Interviewer: What surface of the target does this binder cover?

Designer: The target is a bacterial arsenate reductase of the glutaredoxin-coupled kind. Our three-helix, 84-residue minibinder lies across one of its helices and several neighbouring loops, a surface rich in charged side chains. Every structure here, and everything we call an effect on binding, is a computed prediction rather than a measurement.

Interviewer: The target's sequence is: MNLIYYHNPRCSKSRQGLQLLGETPVVIREYLKDPLDIDELKALFKSLSLKPIEVIRSKEAKALGLSNMTDDEWIKAISDHPILLERPIISNGSKALIGRPPELISDFIK

The starting binder is: SEEEIVKRIIQLQDRLARAYKDLLDYKRKEGPNSPSAKATERRIARLERLEKEAYRQLVAASGLPGEEDEQDFLNAVMKRIANQ

This is the structural model for those sequences.
Amino acid sequence: MNLIYYHNPRCSKSRQGLQLLGETPVVIREYLKDPLDIDELKALFKSLSLKPIEVIRSKEAKALGLSNMTDDEWIKAISDHPILLERPIISNGSKALIGRPPELISDFIK
Amino acid sequence: SEEEIVKRIIQLQDRLARAYKDLLDYKRKEGPNSPSAKATERRIARLERLEKEAYRQLVAASGLPGEEDEQDFLNAVMKRIANQ
């Protein structure tokens, strides 16, 4: 089972969480350069056990004029505008979590 | 000035993104304890200290309430500058 780390290197919390992984093998997905498609996002939200509205960066959504959308509409919006995705996220394929605060990343791999 | 601090933060973030990519490459090619990997870790630590300091300076200079998400705060300051 491979760990995937959804990473934004310009985000200090994303960098901090990556450091806390130490030498743990992980696939780094820079999701701003390699966006998740709809199927990948659906799988990720299932692993997070969260609705899309709980995972979007609300101020970025407001800047794009997005509000009051269904789960499927939010998923499409994140696929189109990856900046909307909260970060970092670590996943093992079955479970995932948002690393805010970054120390949760360390707890995930224990 | 706010603009100069914003430019410095953006520059530091670009340098951090490149340095982390270099670190991952050095660890893969030469091992996590290689001199190149260790030197890159030290450079990252220095850059992150400078980034944190620059964010503190921006909070002080802007007069805006801080944000839990540093990137949201940076975007708010840039929007205000653009509206001047």
């Amino acid at each position: 089972m491979n760990l995937i780390y959804y990473h934004n290197p310009r985000c200090s919390k994303s960098r901090q969480g990556l450091q806390l992984l130490g030498e743990t093998p992980v696939v780094i997905r820079e999701y701003l350069k390699d966006p998740l498609d709809i199927d990948e996002l659906k799988a990720l939200f299932k692993s997070l056990s969260l609705k899309p509205i709980e995972v979007i960066r609300s101020k970025e959504a407001k800047a794009l004029g997005l509000s009051n959308m269904t789960d499927d509409e939010w998923i499409k919006a994140i696929s189109d505008h990856p900046i909307l995705l909260e970060r970092p996220i670590i996943s093992n394929g079955s479970k995932a979590l948002i690393g805010r605060p970054p120390e949760l990343i360390s707890d995930f791999i224990k | 000035s706010e603009e100069e601090i914003v430019k410095r933060i953006i520059q530091l973030q670009d340098r951090l993104a490149r340095a982390y990519k270099d670190l991952l490459d050095y660890k893969r090619k030469e091992g996590p304890n290689s001199p190149s990997a260790k030197a890159t870790e030290r450079r990252i630590a220095r850059l992150e200290r400078l980034e944190k300091e620059a964010y503190r300076q921006l909070v002080a200079a802007s007069g805006l309430p801080g944000e839990e998400d540093e990137q949201d705060f940076l975007n708010a300051v840039m929007k205000r500058i653009a509206n001047q």

Would the E51Q+E70A candidate be preferred over this starting design?

Designer: No, the start is predicted to bind far better. In it, Glu51 on binder helix 2 forms a salt bridge with target Arg15, and Glu70 on helix 3 hydrogen-bonds to target Ser12. The candidate has no reliable placement on the target. Removing two negative charges may be costly, but I can't apportion the blame.

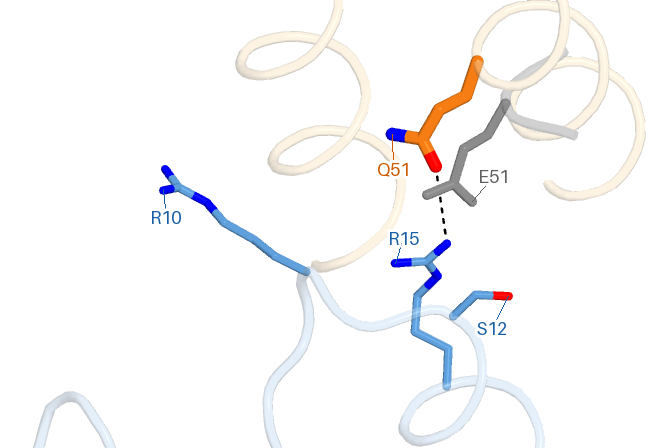
E51Q near target Arg10, Ser12 and Arg15, with the old side chain gray, the new one orange and target residues blue. Here and below, any dashes link polar atoms that lie close in one sampled model; the discussion ignores those that don't recur across predictions.

Interviewer: Would K79R be a step backward?

Designer: No, it's a predicted step forward. Lys79 on binder helix 3 has no lasting contact, whereas arginine forms a salt bridge with target Glu60 and rests against target Ala63. Its longer reach and broader charged tip probably help. Binder Lys27 loses its salt bridge to target Glu23, but this candidate becomes the running best.

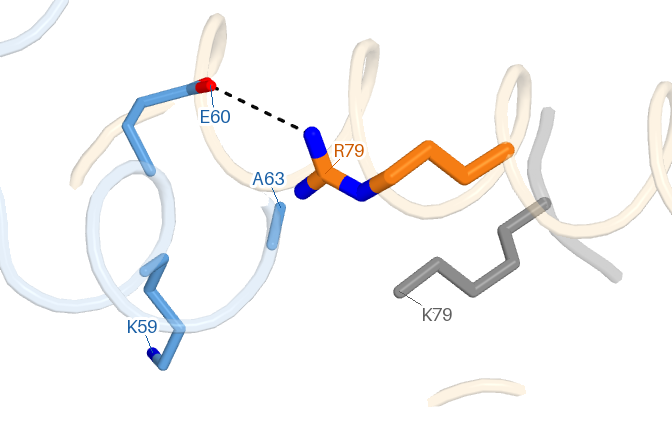
K79R beside target Lys59, Glu60 and Ala63.

Interviewer: What's the verdict on Q71E?

Designer: Favourable: modelled binding improves. Gln71, also on binder helix 3, only grazes the target's Arg10, Arg57 and Arg87. Glutamate has nearly the same shape but a negative charge, and it forms salt bridges with Arg57 and Arg87, plus a hydrogen bond to target Asn8. That charge pairing likely explains the gain, and the mutation carries forward.

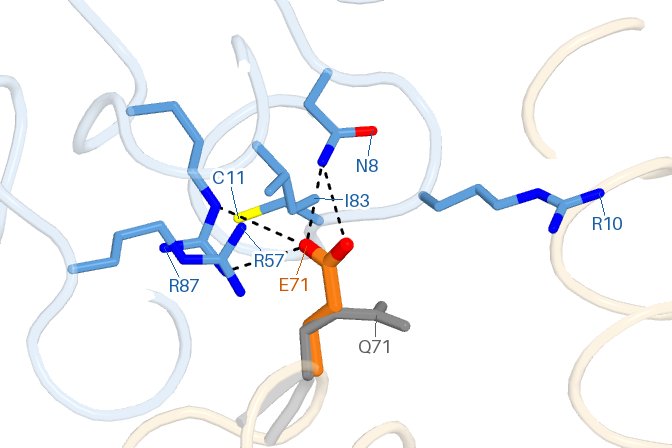
Q71E among target Asn8, Arg10, Arg57 and Arg87.

Interviewer: Is K27V+D72T an improvement or a regression?

Designer: A predicted improvement. On binder helix 1, valine replaces the now idle Lys27 and sits against target Glu23. On helix 3, Asp72 pairs with target Arg57 but lies close to target Glu60, a like charge. Threonine trades that salt bridge for a hydrogen bond to Arg57, still touches target Lys59, and presumably relieves the repulsion. Binder Leu23, Leu24 and Glu67 also settle against target Gln19, Leu18 and Lys59, respectively. Neither mutation can claim the credit alone, and both join the running best.

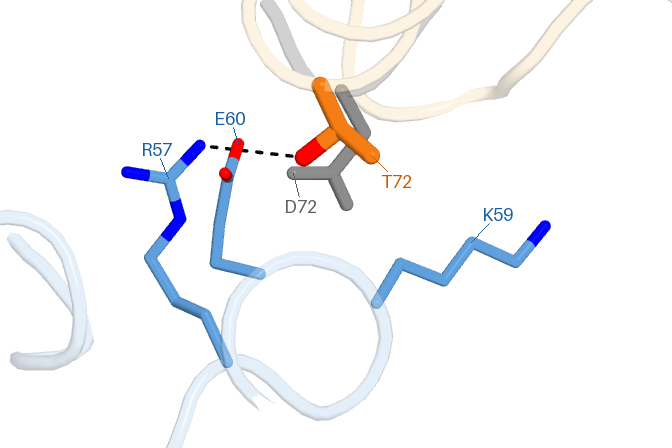
D72T beside target Arg57, Lys59 and Glu60.

Interviewer: Tell me whether K21E gains or loses affinity.

Designer: It loses a great deal of predicted affinity. Lys21 on binder helix 1 forms a salt bridge with Glu30, on a strand of the target. Glutamate puts two negative charges side by side, probably turning attraction into repulsion. Lysine stays.

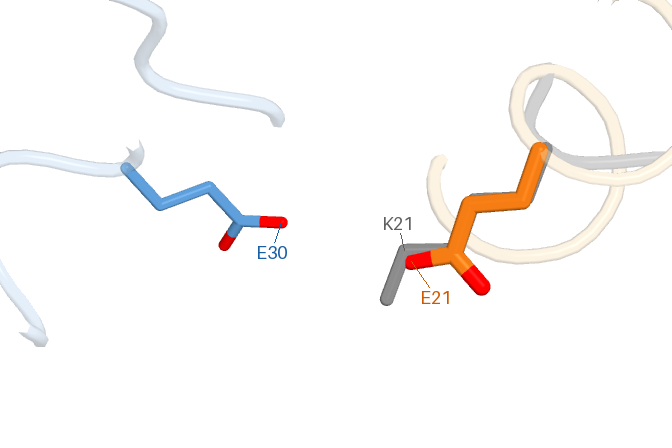
K21E opposite target Glu30.

Interviewer: Judge E71L+R79K: does binding drop?

Designer: Yes, it drops steeply in the prediction, and no dependable complex emerges. Leucine can't reproduce binder Glu71's bonds to target Asn8, Arg57 and Arg87, and position 79 returns to the lysine that earlier failed to hold target Glu60. Both changes could contribute, and neither is kept.

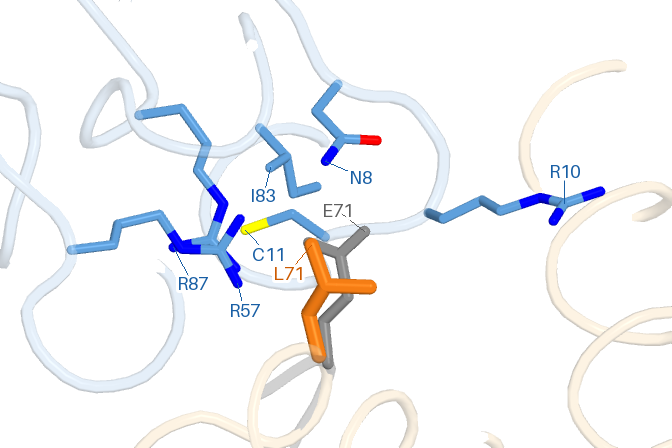
E71L laid onto the earlier design's pose, near target Asn8, Arg57 and Arg87.

Interviewer: Would E41M be preferred over the running best?

Designer: No, neither is predicted to bind better. Glu41 on binder helix 2 only brushes target Gln19, and methionine does the same. So marginal a contact seems indifferent to charge, and the running best stands.

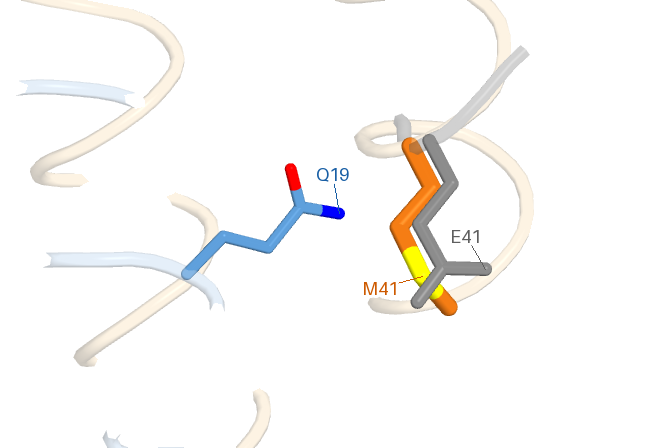
E41M near target Gln19.

Interviewer: Would E71I set the binder back?

Designer: Yes, computed binding worsens greatly, with no trustworthy placement left. Here binder position 71 changes alone. Isoleucine is branched and nonpolar, so it offers nothing to target Asn8 or to the charges of Arg57 and Arg87. I infer that this site needs a polar partner. Glutamate remains.

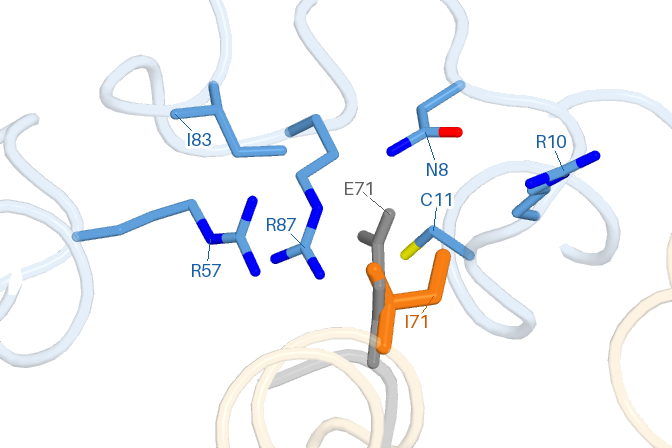
E71I laid onto the earlier design's pose, near target Asn8, Arg57 and Arg87.

Interviewer: What's the verdict on Q13Y?

Designer: Neutral, with predicted binding about the same. Gln13 on binder helix 1 lies against target Arg10 and hydrogen-bonds to its backbone. Tyrosine keeps only the packing. Elsewhere, binder Arg28 gains a hydrogen bond to the backbone of target Thr24, and binder Glu71 comes against Arg10. However, the binder loses Asp14's salt bridge to Arg10, Tyr20's hydrogen bond to target Gln19 and Leu24's contact with target Leu18. The changes may roughly cancel, and glutamine stays.

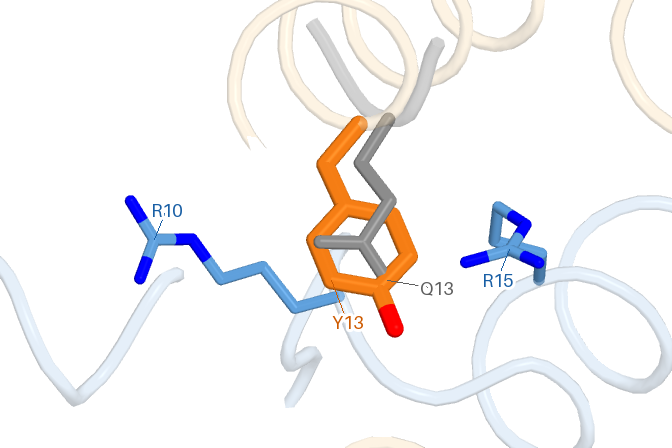
Q13Y beside target Arg10 and Arg15.

Interviewer: Does I10R+E71Q improve on the running best or regress?

Designer: It's a large predicted regression, and the binder sits differently. Ile10 on binder helix 1 hardly reaches target Arg10, while the new arginine presses against target Arg15, positive against positive. Binder Gln71 gives up the glutamate's bonds and merely skims target Ile28. The starting design holds its place with Gln71, so the added arginine may share the blame. Both mutations are dropped.

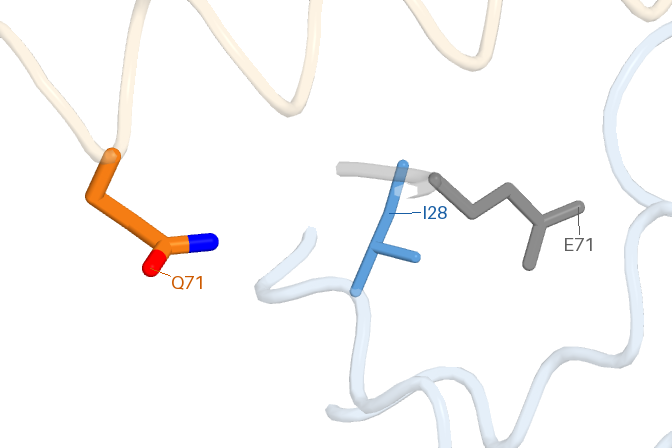
E71Q near target Ile28, with the old binder laid onto the new pose.

Interviewer: Does E41Y gain or lose affinity?

Designer: Neither; predicted affinity is about unchanged. Tyrosine makes real contact with target Gln19, which binder Glu41 scarcely reaches, but binder Leu23 stops touching that same residue. One contact seems to replace another, so the running best stays.

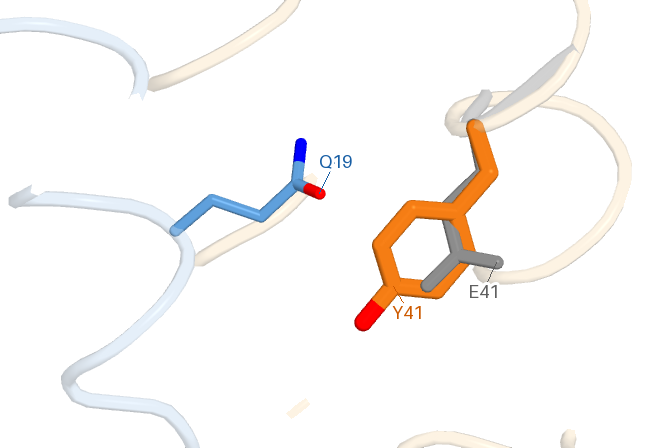
E41Y beside target Gln19.

Interviewer: Judge L24F+E71R: does binding fall?

Designer: Yes, predicted binding falls sharply, and the binder finds no convincing position. Leu24 on binder helix 1 nestles against target Leu18, where phenylalanine might be too bulky. Arginine at binder position 71 would face target Arg57 and Arg87 with their own charge. That repulsion is the likelier culprit, though the pair doesn't separate the effects. Neither carries forward.

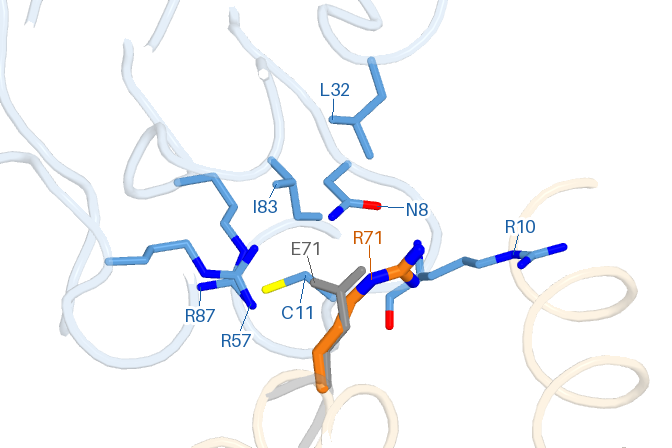
E71R laid onto the earlier design's pose, near target Asn8, Arg57 and Arg87.

Interviewer: Would E71A be preferred for engaging the target?

Designer: No, the running best is expected to bind far better. Alanine removes binder Glu71's bonds to target Asn8, Arg57 and Arg87, and again no reliable complex forms. Since it is too small to crowd anything, the missing polar group probably matters more than bulk at this position.

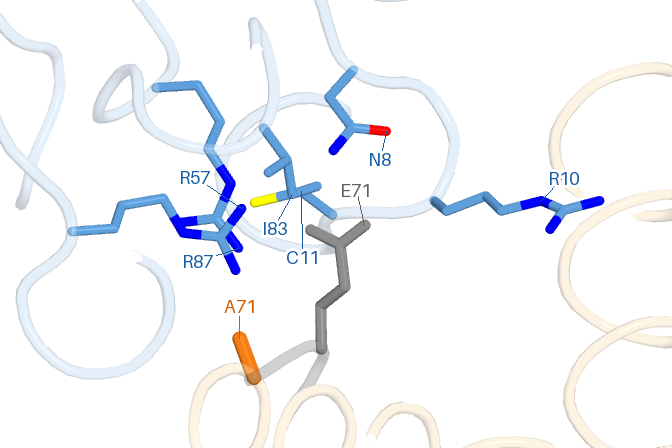
E71A laid onto the earlier design's pose, near target Asn8, Arg57 and Arg87.

Interviewer: Would Y20R+L23K be a step backward?

Designer: Yes, modelled binding is much worse, and the binder shifts to another position. Tyr20 on binder helix 1 covers target Arg15, Leu18 and Gln19 and hydrogen-bonds to Gln19, which binder Leu23 also touches. After the change, binder Arg20 lies near the like-charged target Arg10, and Lys23 holds on to nothing. Swapping two packing residues for positive charges seems to suit this patch poorly, and both originals stay.

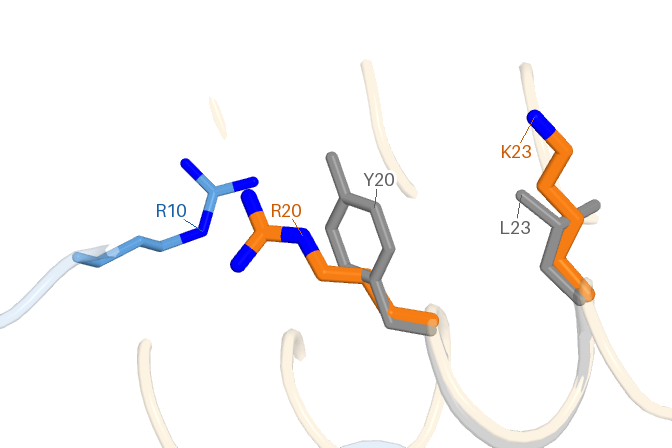
Y20R+L23K with target Arg10, the old binder laid onto the new pose.

Interviewer: What's the verdict on D69G?

Designer: Unfavourable, with far weaker predicted binding and no credible placement. Asp69, in the binder loop before helix 3, forms salt bridges with target Arg87 and Arg100, which apparently outweigh its closeness to target Glu86. Glycine removes both and may also loosen the loop. Aspartate is retained.

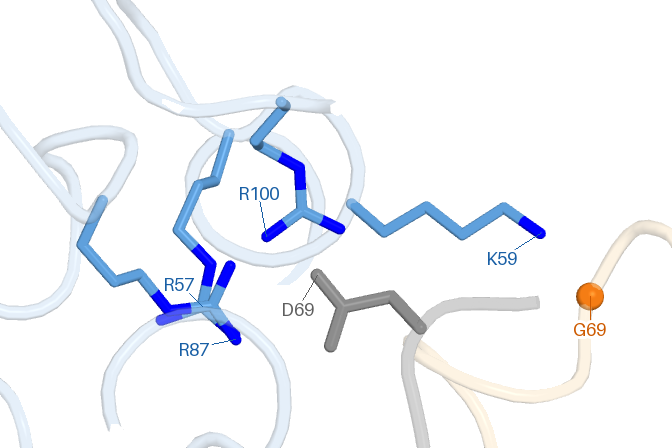
D69G laid onto the earlier design's pose, near target Arg87 and Arg100.

Interviewer: Is E48T an improvement or a regression?

Designer: Neither; it's predicted to perform on par. Glu48 on binder helix 2 forms a salt bridge with target Arg15, and threonine makes no persistent contact. Binder Gln13 gains a hydrogen bond to target Arg10, while binder Tyr20 loses its hydrogen bond to target Gln19 and Leu24 leaves target Leu18. The contacts don't fully explain the tie, though binder Glu51 also pairs with Arg15 and may be enough. The mutation isn't adopted.

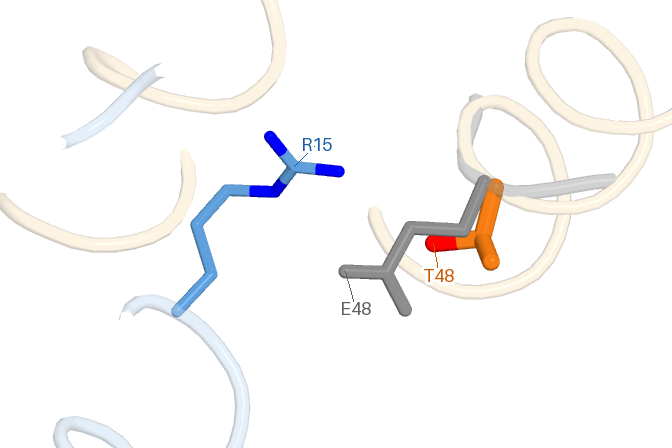
E48T near target Arg15.

Interviewer: Which design is best overall?

Designer: The one carrying K27V+Q71E+D72T+K79R. It's predicted to bind far better than the start, with a confidently modelled interface.

Its sequence is: SEEEIVKRIIQLQDRLARAYKDLLDYVRKEGPNSPSAKATERRIARLERLEKEAYRQLVAASGLPGEEDEETFLNAVMRRIANQ

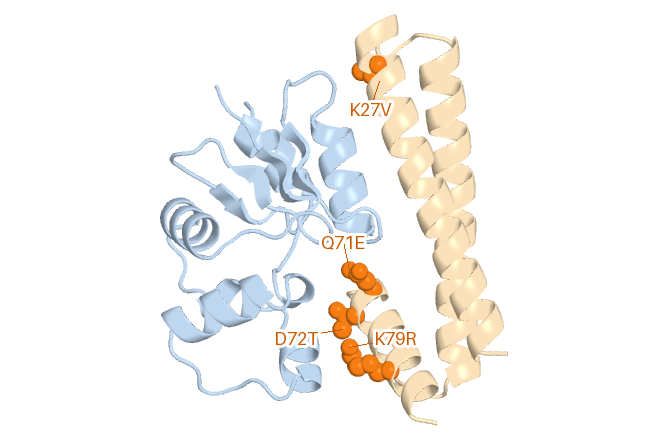
The final complex, with the target pale blue, the binder pale orange and the side chains that differ from the start as orange spheres.

Interviewer: So what does this target want from a binder?

Designer: Above all, the predictions favour acidic side chains facing its arginine cluster: binder Glu71 for target Arg57 and Arg87, and binder Asp69 for target Arg87 and Arg100. Where the target is acidic, they favour positive partners, Lys21 for target Glu30 and Arg79 for target Glu60. Neutral Thr72 fits between the target's opposing charges, though its benefit appears only together with Val27.

On binder helix 1, they favour aromatic Tyr20 and nonpolar Leu23 and Leu24 against target Leu18 and Gln19. Binder Glu51 and Glu70 are worth keeping, with the caveat that they are only changed as a pair. Positions 13, 41 and 48 tolerate the substitutions tried, without gain.

The predictions argue against stripping the charge from binder position 69, making position 71 nonpolar, placing an acid opposite target Glu30, or bringing positive side chains up against the target's arginines.